# Fitting an antibody to the helices and strands of LAMTOR5

How can a binder cover a patch of nonpolar side chains when acidic and basic ones sit right beside it? That is the problem posed by this site on Ragulator complex protein LAMTOR5 from Ciona. The binder is an antibody Fv, and every structure and binding change described here is a computational prediction rather than an observation.

Target sequence: METALQEKLKQAIQKPNVSGVICSDMHGLCLGCKGDVSKKLAGPMAAMCEEANKVRVPNSERLLAIAIEAYGSNTDAKTLLVNQTDQVCTGIIKDVRD

Starting binder: VH: EVQLVQSGPELKKPGASVKVSCKASGYTFTYYVINWVRQAPGQGLEWMGWIFPFLGTPTYADDFKGRFVFSLDTSVSTAYLQISSLKAEDTAVYYCERGFAFDNWGQGTLVTVSS VL: DIQVTQSPSSLSASVGDRVTITCITSTDIGYYLNWYQQKPGKVPKLLISGASNLEPGVPSRFSGSGSGTDFTLTISSLQPEDVATYYCLQPLRLPVTFGQGTKVEIK

Structure prediction before any mutation:
Amino acid sequence: METALQEKLKQAIQKPNVSGVICSDMHGLCLGCKGDVSKKLAGPMAAMCEEANKVRVPNSERLLAIAIEAYGSNTDAKTLLVNQTDQVCTGIIKDVRD
Amino acid sequence: EVQLVQSGPELKKPGASVKVSCKASGYTFTYYVINWVRQAPGQGLEWMGWIFPFLGTPTYADDFKGRFVFSLDTSVSTAYLQISSLKAEDTAVYYCERGFAFDNWGQGTLVTVSS
Amino acid sequence: DIQVTQSPSSLSASVGDRVTITCITSTDIGYYLNWYQQKPGKVPKLLISGASNLEPGVPSRFSGSGSGTDFTLTISSLQPEDVATYYCLQPLRLPVTFGQGTKVEIK
């Protein structure tokens, strides 16, 4: 049923330095995730997309990526990239290395 | 209704420290970044950085790396700005603000540093 | 860093005049520029988002235009309650940067 979403998540996780991916609806319901990411991020991610919509041109198909550095672990620095397409929010966790 | 309520004005001497609070209500505190913005008397607005309560991590603008520390107490939905080794040029109104659109501001906290 | 250069730094105009404020950015930011009004002793208030989107409750005499690097805020007929300092802001890339501000006064 969600084969197309699972394929897109699988493709996204295979990109360089991507350690996690997550999708949610505009209400913060997790639609799927892969890799090193918490489903609990779905709420904050939907909120980020809502905020980003306040700054874009109406009817624009422009994608807005939000980069937030995360240093909560001594192991890795990470960046969260959040984007919205239609009614789906997508979060990508990238490792920040050398 | 989204509200950010800041602590009252502070009068400090050079070399002291100050801690400004910003209590949030009307939304899920961990979902939104909290920005800190400085406005010196008669001057423009200057972004100091932000803190993301979901992750607990701050990001500072270059000019604010050092004496400025952002922190949180999520149990009371409150963000804090601490300024150490206060200088006269730290005299300003300090605003907290929620989110990336800069449309939800606290009322500001005047910090005056005077000998 | 994206530099945001706002002009003029101040202006004085009569009630009913058309007022134009410009912001120029050091790099192409698409439409990601907001305009704020700050009245004396008050917090900044969002007027225009995404270069041209008028916020609810903002009088229609305010309008925004531009894209890329050149942006304009226009007040078509200045009113006494429009005395304020106006700022542009780019929220697209860190560090978030404000223009220097434009102080608008009535003659």

Numbering is sequential along each chain. Each trial edits the current lead, initially the starting binder, and is compared with it.

## The heavy-chain loops and the helical face

Q: Say we introduce heavy-chain Y31F and R98W. Gain, loss, or no real change in predicted binding?

A: A large predicted loss, with no reliable pose. In the current lead, Y31 rests on target G43, P44 and A47, while R98 forms a salt bridge with target E51. Phenylalanine keeps the ring, so the bulky, uncharged tryptophan is the likelier cause, though this trial cannot separate them.

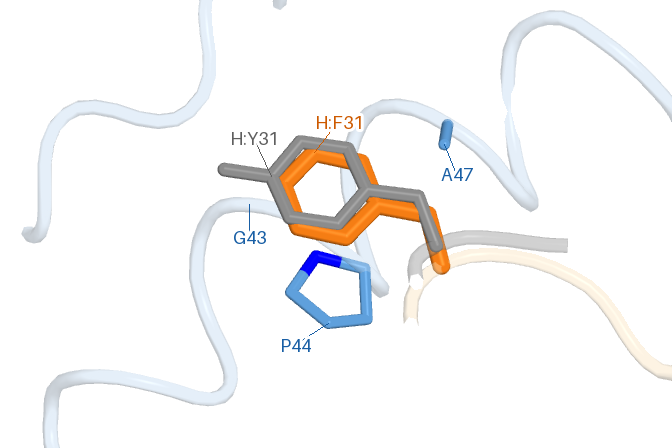
Heavy-chain Y31F beside target G43, P44 and A47, with the old side chain gray, the new one orange and target residues blue. Here and below, any dashes link polar atoms that lie close in one sampled model; the text follows the consensus of the predictions, so the two can differ.

Q: Is predicted binding lower or higher after heavy-chain L55I and A101Q with light-chain S49E?

A: Lower, and the pose is uncertain. L55 only grazes target I68 and A70. A101 lies against target K54, and S49 hydrogen-bonds to that lysine's backbone. Longer side chains at both positions may crowd it.

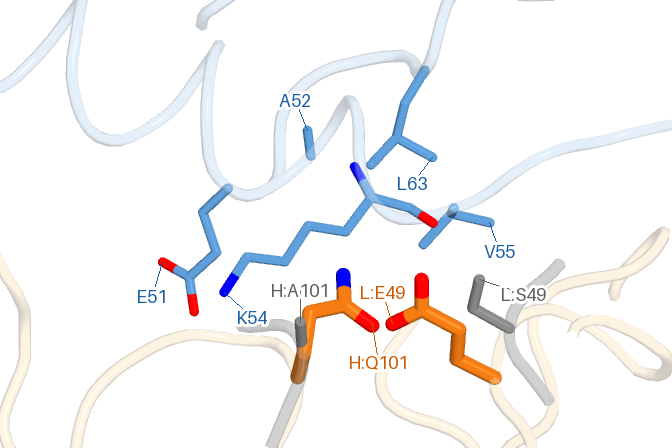
Heavy-chain A101Q and light-chain S49E near target E51, K54 and V55.

Q: Does heavy-chain F100M weaken or strengthen predicted binding?

A: Neither; it holds steady. In CDR-H3, F100 covers target M48, E51 and I66. Methionine trades the E51 packing for target I68 and keeps the backbone hydrogen bond to E51, although heavy-chain T57 loses its contacts with target E69 and A70. Position 100 apparently needs no ring. The current lead stays.

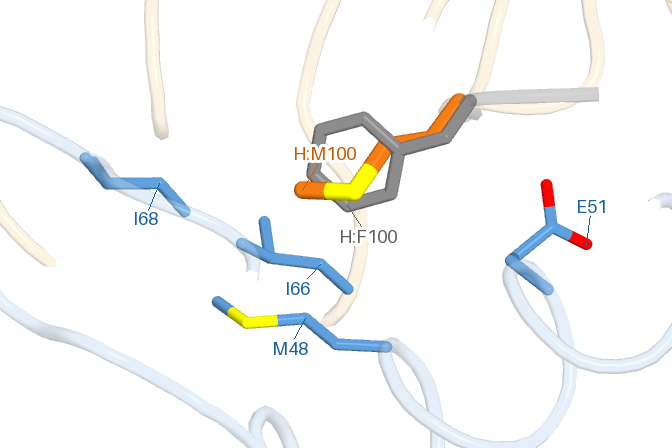
Heavy-chain F100M among target M48, E51, I66 and I68.

Q: Are heavy-chain D103T and light-chain G30N likely to harm binding?

A: No, they are predicted to help, and both enter the current lead. Threonine gives up D103's salt bridge with target K54 but removes a negative charge near target E51, possibly a worthwhile trade. N30 makes no lasting contact, where glycine brushed target R62. Heavy-chain T57 loses its hydrogen bond to target E69. Neither edit can take sole credit.

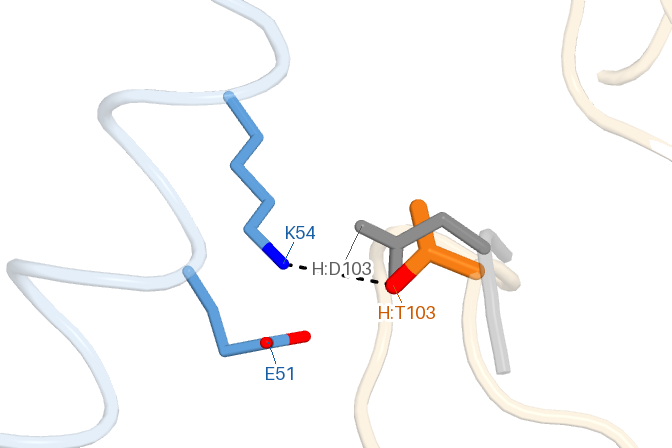
Heavy-chain D103T beside target E51 and K54.

Q: Suppose we make heavy-chain Y31I and G99R. Is a gain, a loss or little change expected?

A: A large predicted loss, without a dependable pose. Branched isoleucine may fit poorly where Y31's flat ring covers target G43, P44 and A47. Arginine could pair with target E51 in principle, but may not fit in place of G99, which just skims that residue.

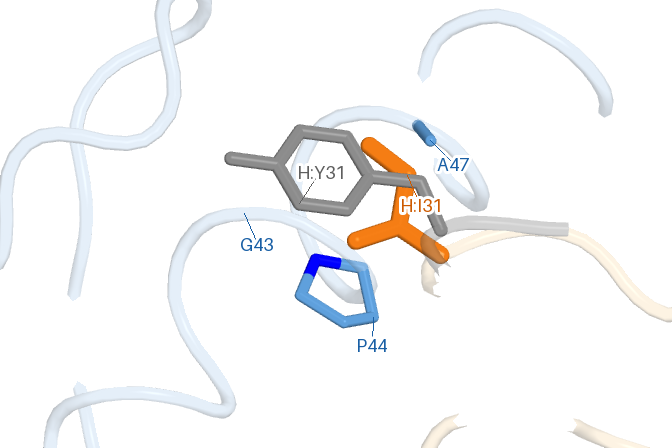
Heavy-chain Y31I, laid onto the earlier design's pose, beside target G43, P44 and A47.

Q: Is modelled binding lower or higher after heavy-chain F52K and P58L with light-chain Y31H?

A: Much lower, and no convincing pose emerges. F52 sits on target P44, M48 and I68, nonpolar surroundings that probably disfavor lysine's charge. P58 has no stable target contact and light-chain Y31 rests on target V57, but their replacement could also contribute.

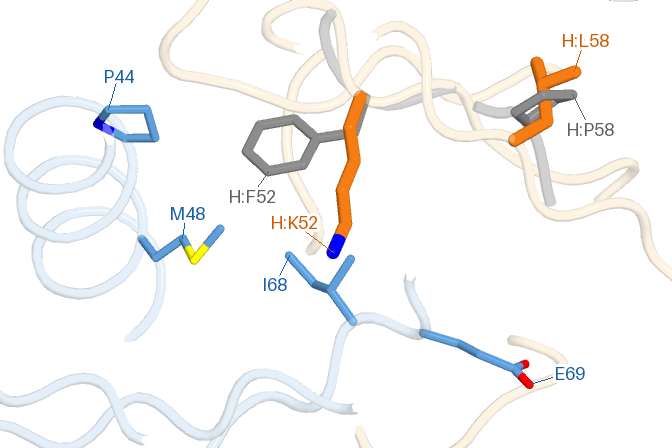
Heavy-chain F52K and P58L, laid onto the earlier design's pose, near target P44, M48, I68 and E69.

## Around target E51 and the adjoining loop

Q: Do heavy-chain Y32Q and light-chain N34Y and S49W weaken or strengthen predicted binding?

A: They weaken it greatly, leaving the pose unresolved. Y32 lies against target A47 and E51 and hydrogen-bonds to target E50. N34 grazes target V55, and S49 bonds to the target's K54 backbone. Removing one ring while adding bulky rings at small positions may spoil the fit on both sides.

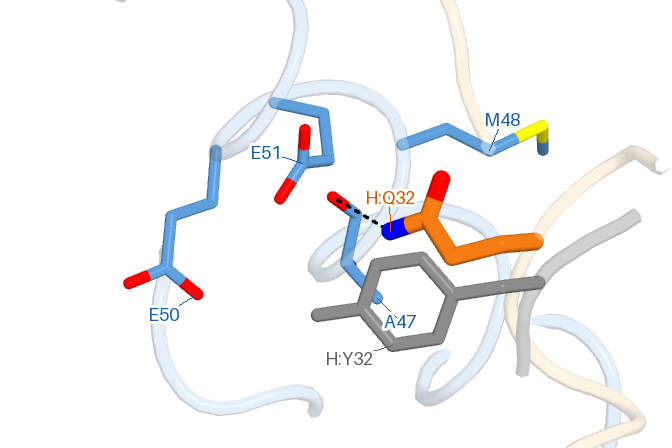
Heavy-chain Y32Q near target A47, M48, E50 and E51.

Q: Is light-chain G50D likely to be harmful to binding?

A: Yes, it is predicted to be very harmful, with no trustworthy pose. This CDR-L2 glycine lightly touches target V55, R56 and V57. Despite the nearby arginine, aspartate may lack room or bury its charge against the valines.

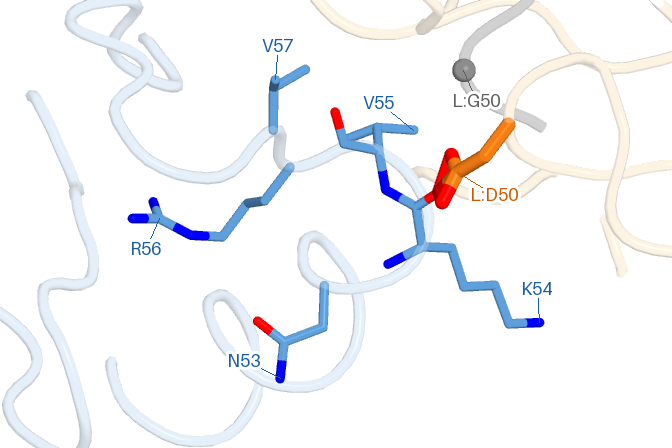
Light-chain G50D beside target residues N53 through V57.

Q: Say we introduce heavy-chain G99D. Gain, loss, or no real change in predicted binding?

A: A large predicted loss, and the pose is undefined. Aspartate beside target E51 could be repelled. Yet the variant carrying G99R also fared badly, so limited space or a need for glycine's flexibility explains both more simply.

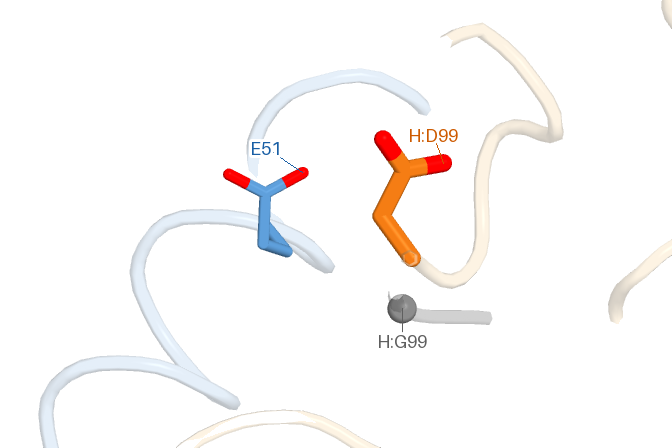
Heavy-chain G99D beside target E51.

Q: Is predicted binding lower or higher after heavy-chain T30F and T57L with light-chain S49D?

A: Much lower, with no settled pose. T30 and T57 only brush target P44 and Y71, respectively, while S49 bonds to the target's K54 backbone. Aspartate cannot donate a hydrogen bond as serine does, but these contacts do not identify the cause.

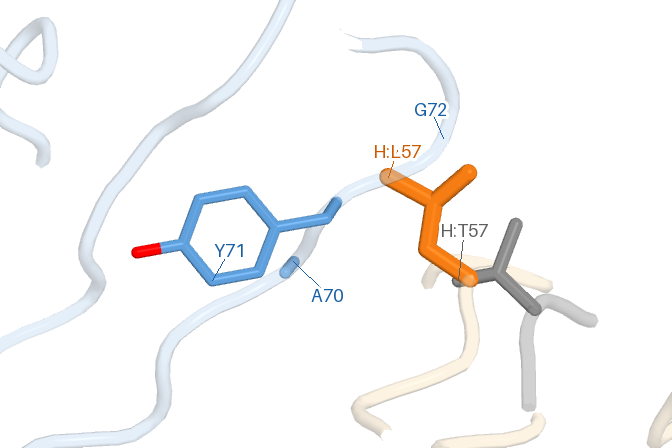
Heavy-chain T57L near target A70, Y71 and G72.

## The CDR1 loops and the target's strands

Q: Do heavy-chain T30S and light-chain Y31F and Y32W weaken or strengthen modelled binding?

A: Neither; it is essentially unchanged. S30 still grazes target P44, and F31 still rests on target V57. W32 extends tyrosine's contact with target V55 to A52 and L64, suggesting room for a larger ring. The current lead is retained.

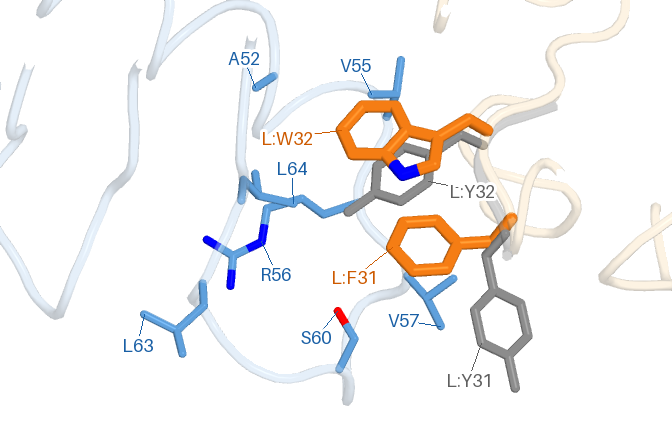
Light-chain Y32W and Y31F near target A52, V55, V57 and L64.

Q: Are heavy-chain Y31T and light-chain Y31W likely to harm binding?

A: Yes, the predicted harm is large, and no reliable pose remains. Threonine, like isoleucine earlier, probably cannot replace the ring over target G43, P44 and A47. Tryptophan might also be too large beside target V57.

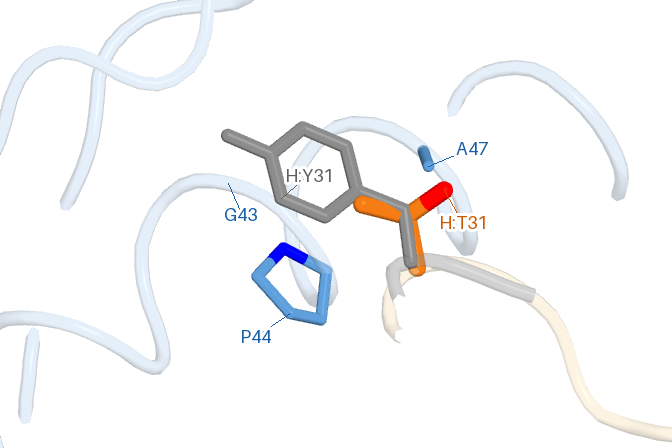
Heavy-chain Y31T beside target G43, P44 and A47.

Q: Suppose we make heavy-chain L55F. Gain, loss, or no real change in predicted binding?

A: A predicted gain, and F55 joins the current lead. From CDR-H2, leucine rests on target A70. Phenylalanine also reaches helical L41 and strand residue L80 of the target, probably filling nonpolar space between them. Heavy-chain T57 now rests against target E69, while heavy-chain Y32 loses its hydrogen bond to target E50.

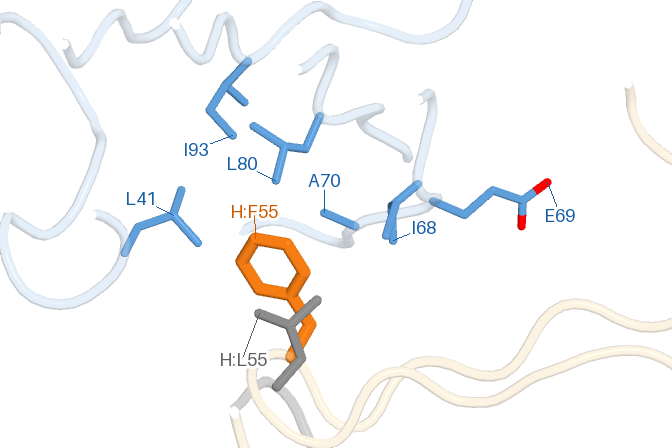
Heavy-chain L55F among target L41, I68, A70 and L80.

## CDR-H3 and its neighbors

Q: Is predicted binding lower or higher after heavy-chain F100L and A101G with light-chain S49R?

A: Neither, so the current lead stands. L100 preserves the packing on target M48, E51 and I66 and adds a backbone hydrogen bond to E51. G101 gives up alanine's contact with target K54, while R49 lies against target K54 and V55, which serine only skimmed. Position 49 can evidently be long, at least in this combination.

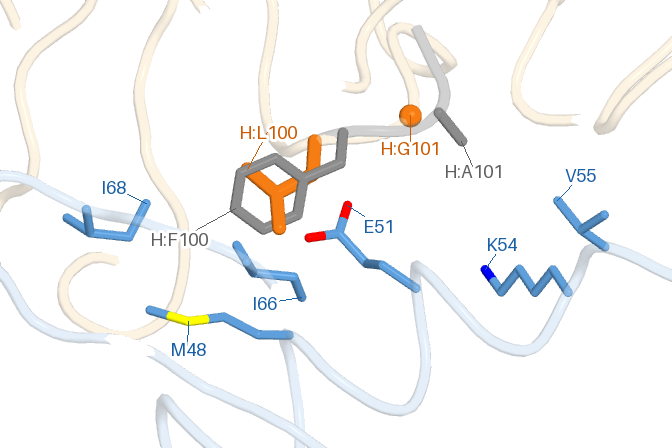
Heavy-chain F100L and A101G near target M48, E51, K54 and I66.

Q: Do heavy-chain V33Y, R98F and F100E weaken or strengthen predicted binding?

A: They weaken it sharply, with no credible pose. V33 grazes target I68, and R98 pairs with target E51. Glutamate at 100 would bring charge to target M48 and I66, close to acidic E51. That is a plausible cause, although either new ring could also interfere.

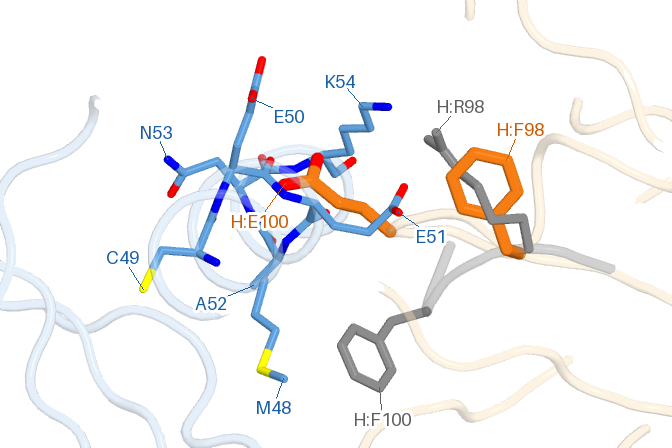
Heavy-chain F100E and R98F, laid onto the earlier design's pose, beside target residues M48 through K54.

Q: Are heavy-chain F52M and F100L with light-chain I29G likely to harm binding?

A: No, a large benefit is predicted, and all enter the current lead. M52 keeps target M48 and I68 but releases P44, and heavy-chain W50 now reaches I68. L100 keeps phenylalanine's packing and adds a backbone hydrogen bond to target E51.

Light-chain position 29 has no lasting target contact before or after. However, nearby Y31 exchanges packing on target V57 for a backbone hydrogen bond with it and contact with target S60, so glycine may let CDR-L1 resettle. The gain belongs to the combination, and comes despite heavy-chain R98 losing its salt bridge with target E51, along with its unfavorable closeness to target K54.

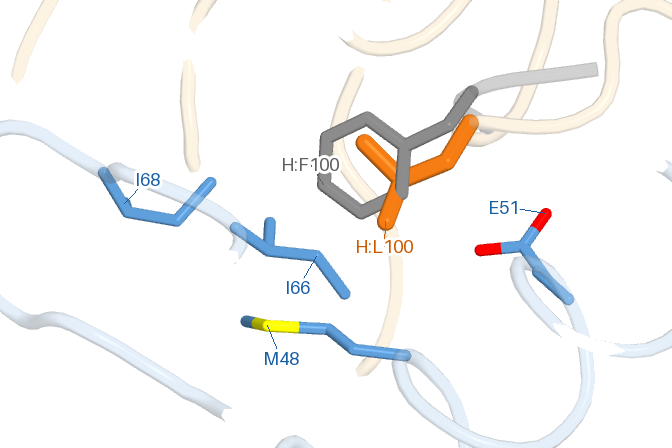
Heavy-chain F100L among target M48, E51, I66 and I68.

Q: Say we introduce heavy-chain Y31F and light-chain Y32L. Gain, loss, or no real change in predicted binding?

A: No real predicted change, and neither is kept. F31 retains target G43, P44 and A47, so the hydroxyl seems dispensable. L32 leaves target A52 and L64, keeps V55 and R56, reaches V57 and forms a backbone hydrogen bond with V55. Light-chain D28 gains a salt bridge with target R62, but light-chain Y31 and S49 lose their hydrogen bonds to the target's backbone. These shifts may cancel.

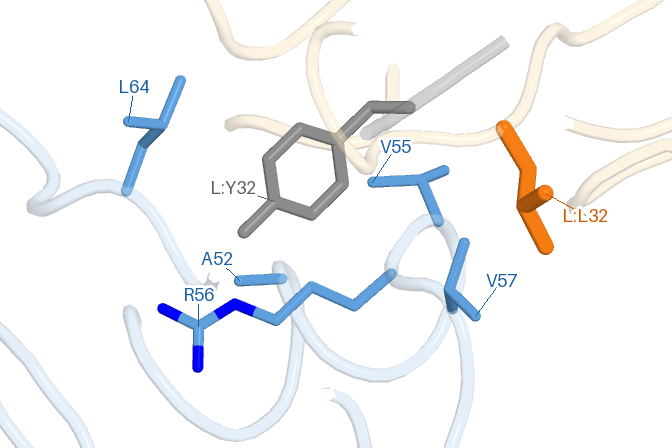
Light-chain Y32L near target A52, V55, R56, V57 and L64.

## What this target wants

The best design carries heavy-chain F52M, L55F, F100L and D103T with light-chain I29G and G30N. It is predicted to bind far better than the starting binder, with a confidently modelled interface.

Final binder: VH: EVQLVQSGPELKKPGASVKVSCKASGYTFTYYVINWVRQAPGQGLEWMGWIMPFFGTPTYADDFKGRFVFSLDTSVSTAYLQISSLKAEDTAVYYCERGLAFTNWGQGTLVTVSS VL: DIQVTQSPSSLSASVGDRVTITCITSTDGNYYLNWYQQKPGKVPKLLISGASNLEPGVPSRFSGSGSGTDFTLTISSLQPEDVATYYCLQPLRLPVTFGQGTKVEIK

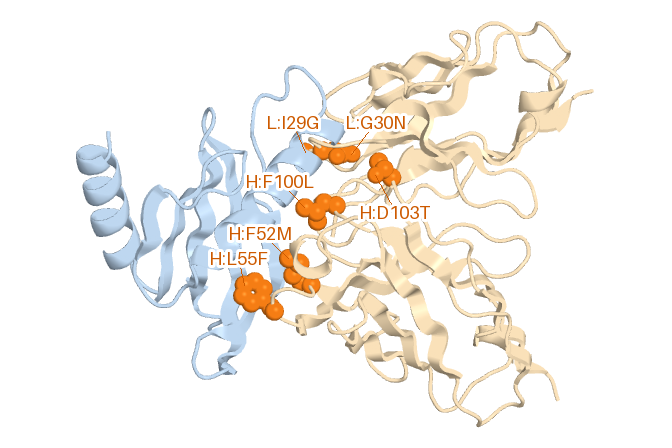
The final complex, with the target pale blue, the binder pale orange and side chains that differ from the start as orange spheres.

The predictions favor nonpolar coverage by the heavy chain: a ring at 31 over target G43, P44 and A47, methionine at 52 and leucine at 100 around target M48, I66 and I68, and phenylalanine at 55 reaching target L41, A70 and L80. Heavy-chain Y32 and F54 extend that coverage along the helix, while T57 hydrogen-bonds to the target's E69 backbone.

On the light chain, they favor Y31 bonding to the target's V57 backbone and tyrosine, tryptophan or leucine at 32 against target V55. The salt bridges to target E51 and K54 appear expendable.

Keep glycine at heavy-chain 99 and light-chain 50, where aspartate alone brings a large predicted loss. On the weaker evidence of combined edits, avoid charge at heavy-chain 52 and 100, branched side chains at heavy-chain 31, and aromatic rings at heavy-chain 98.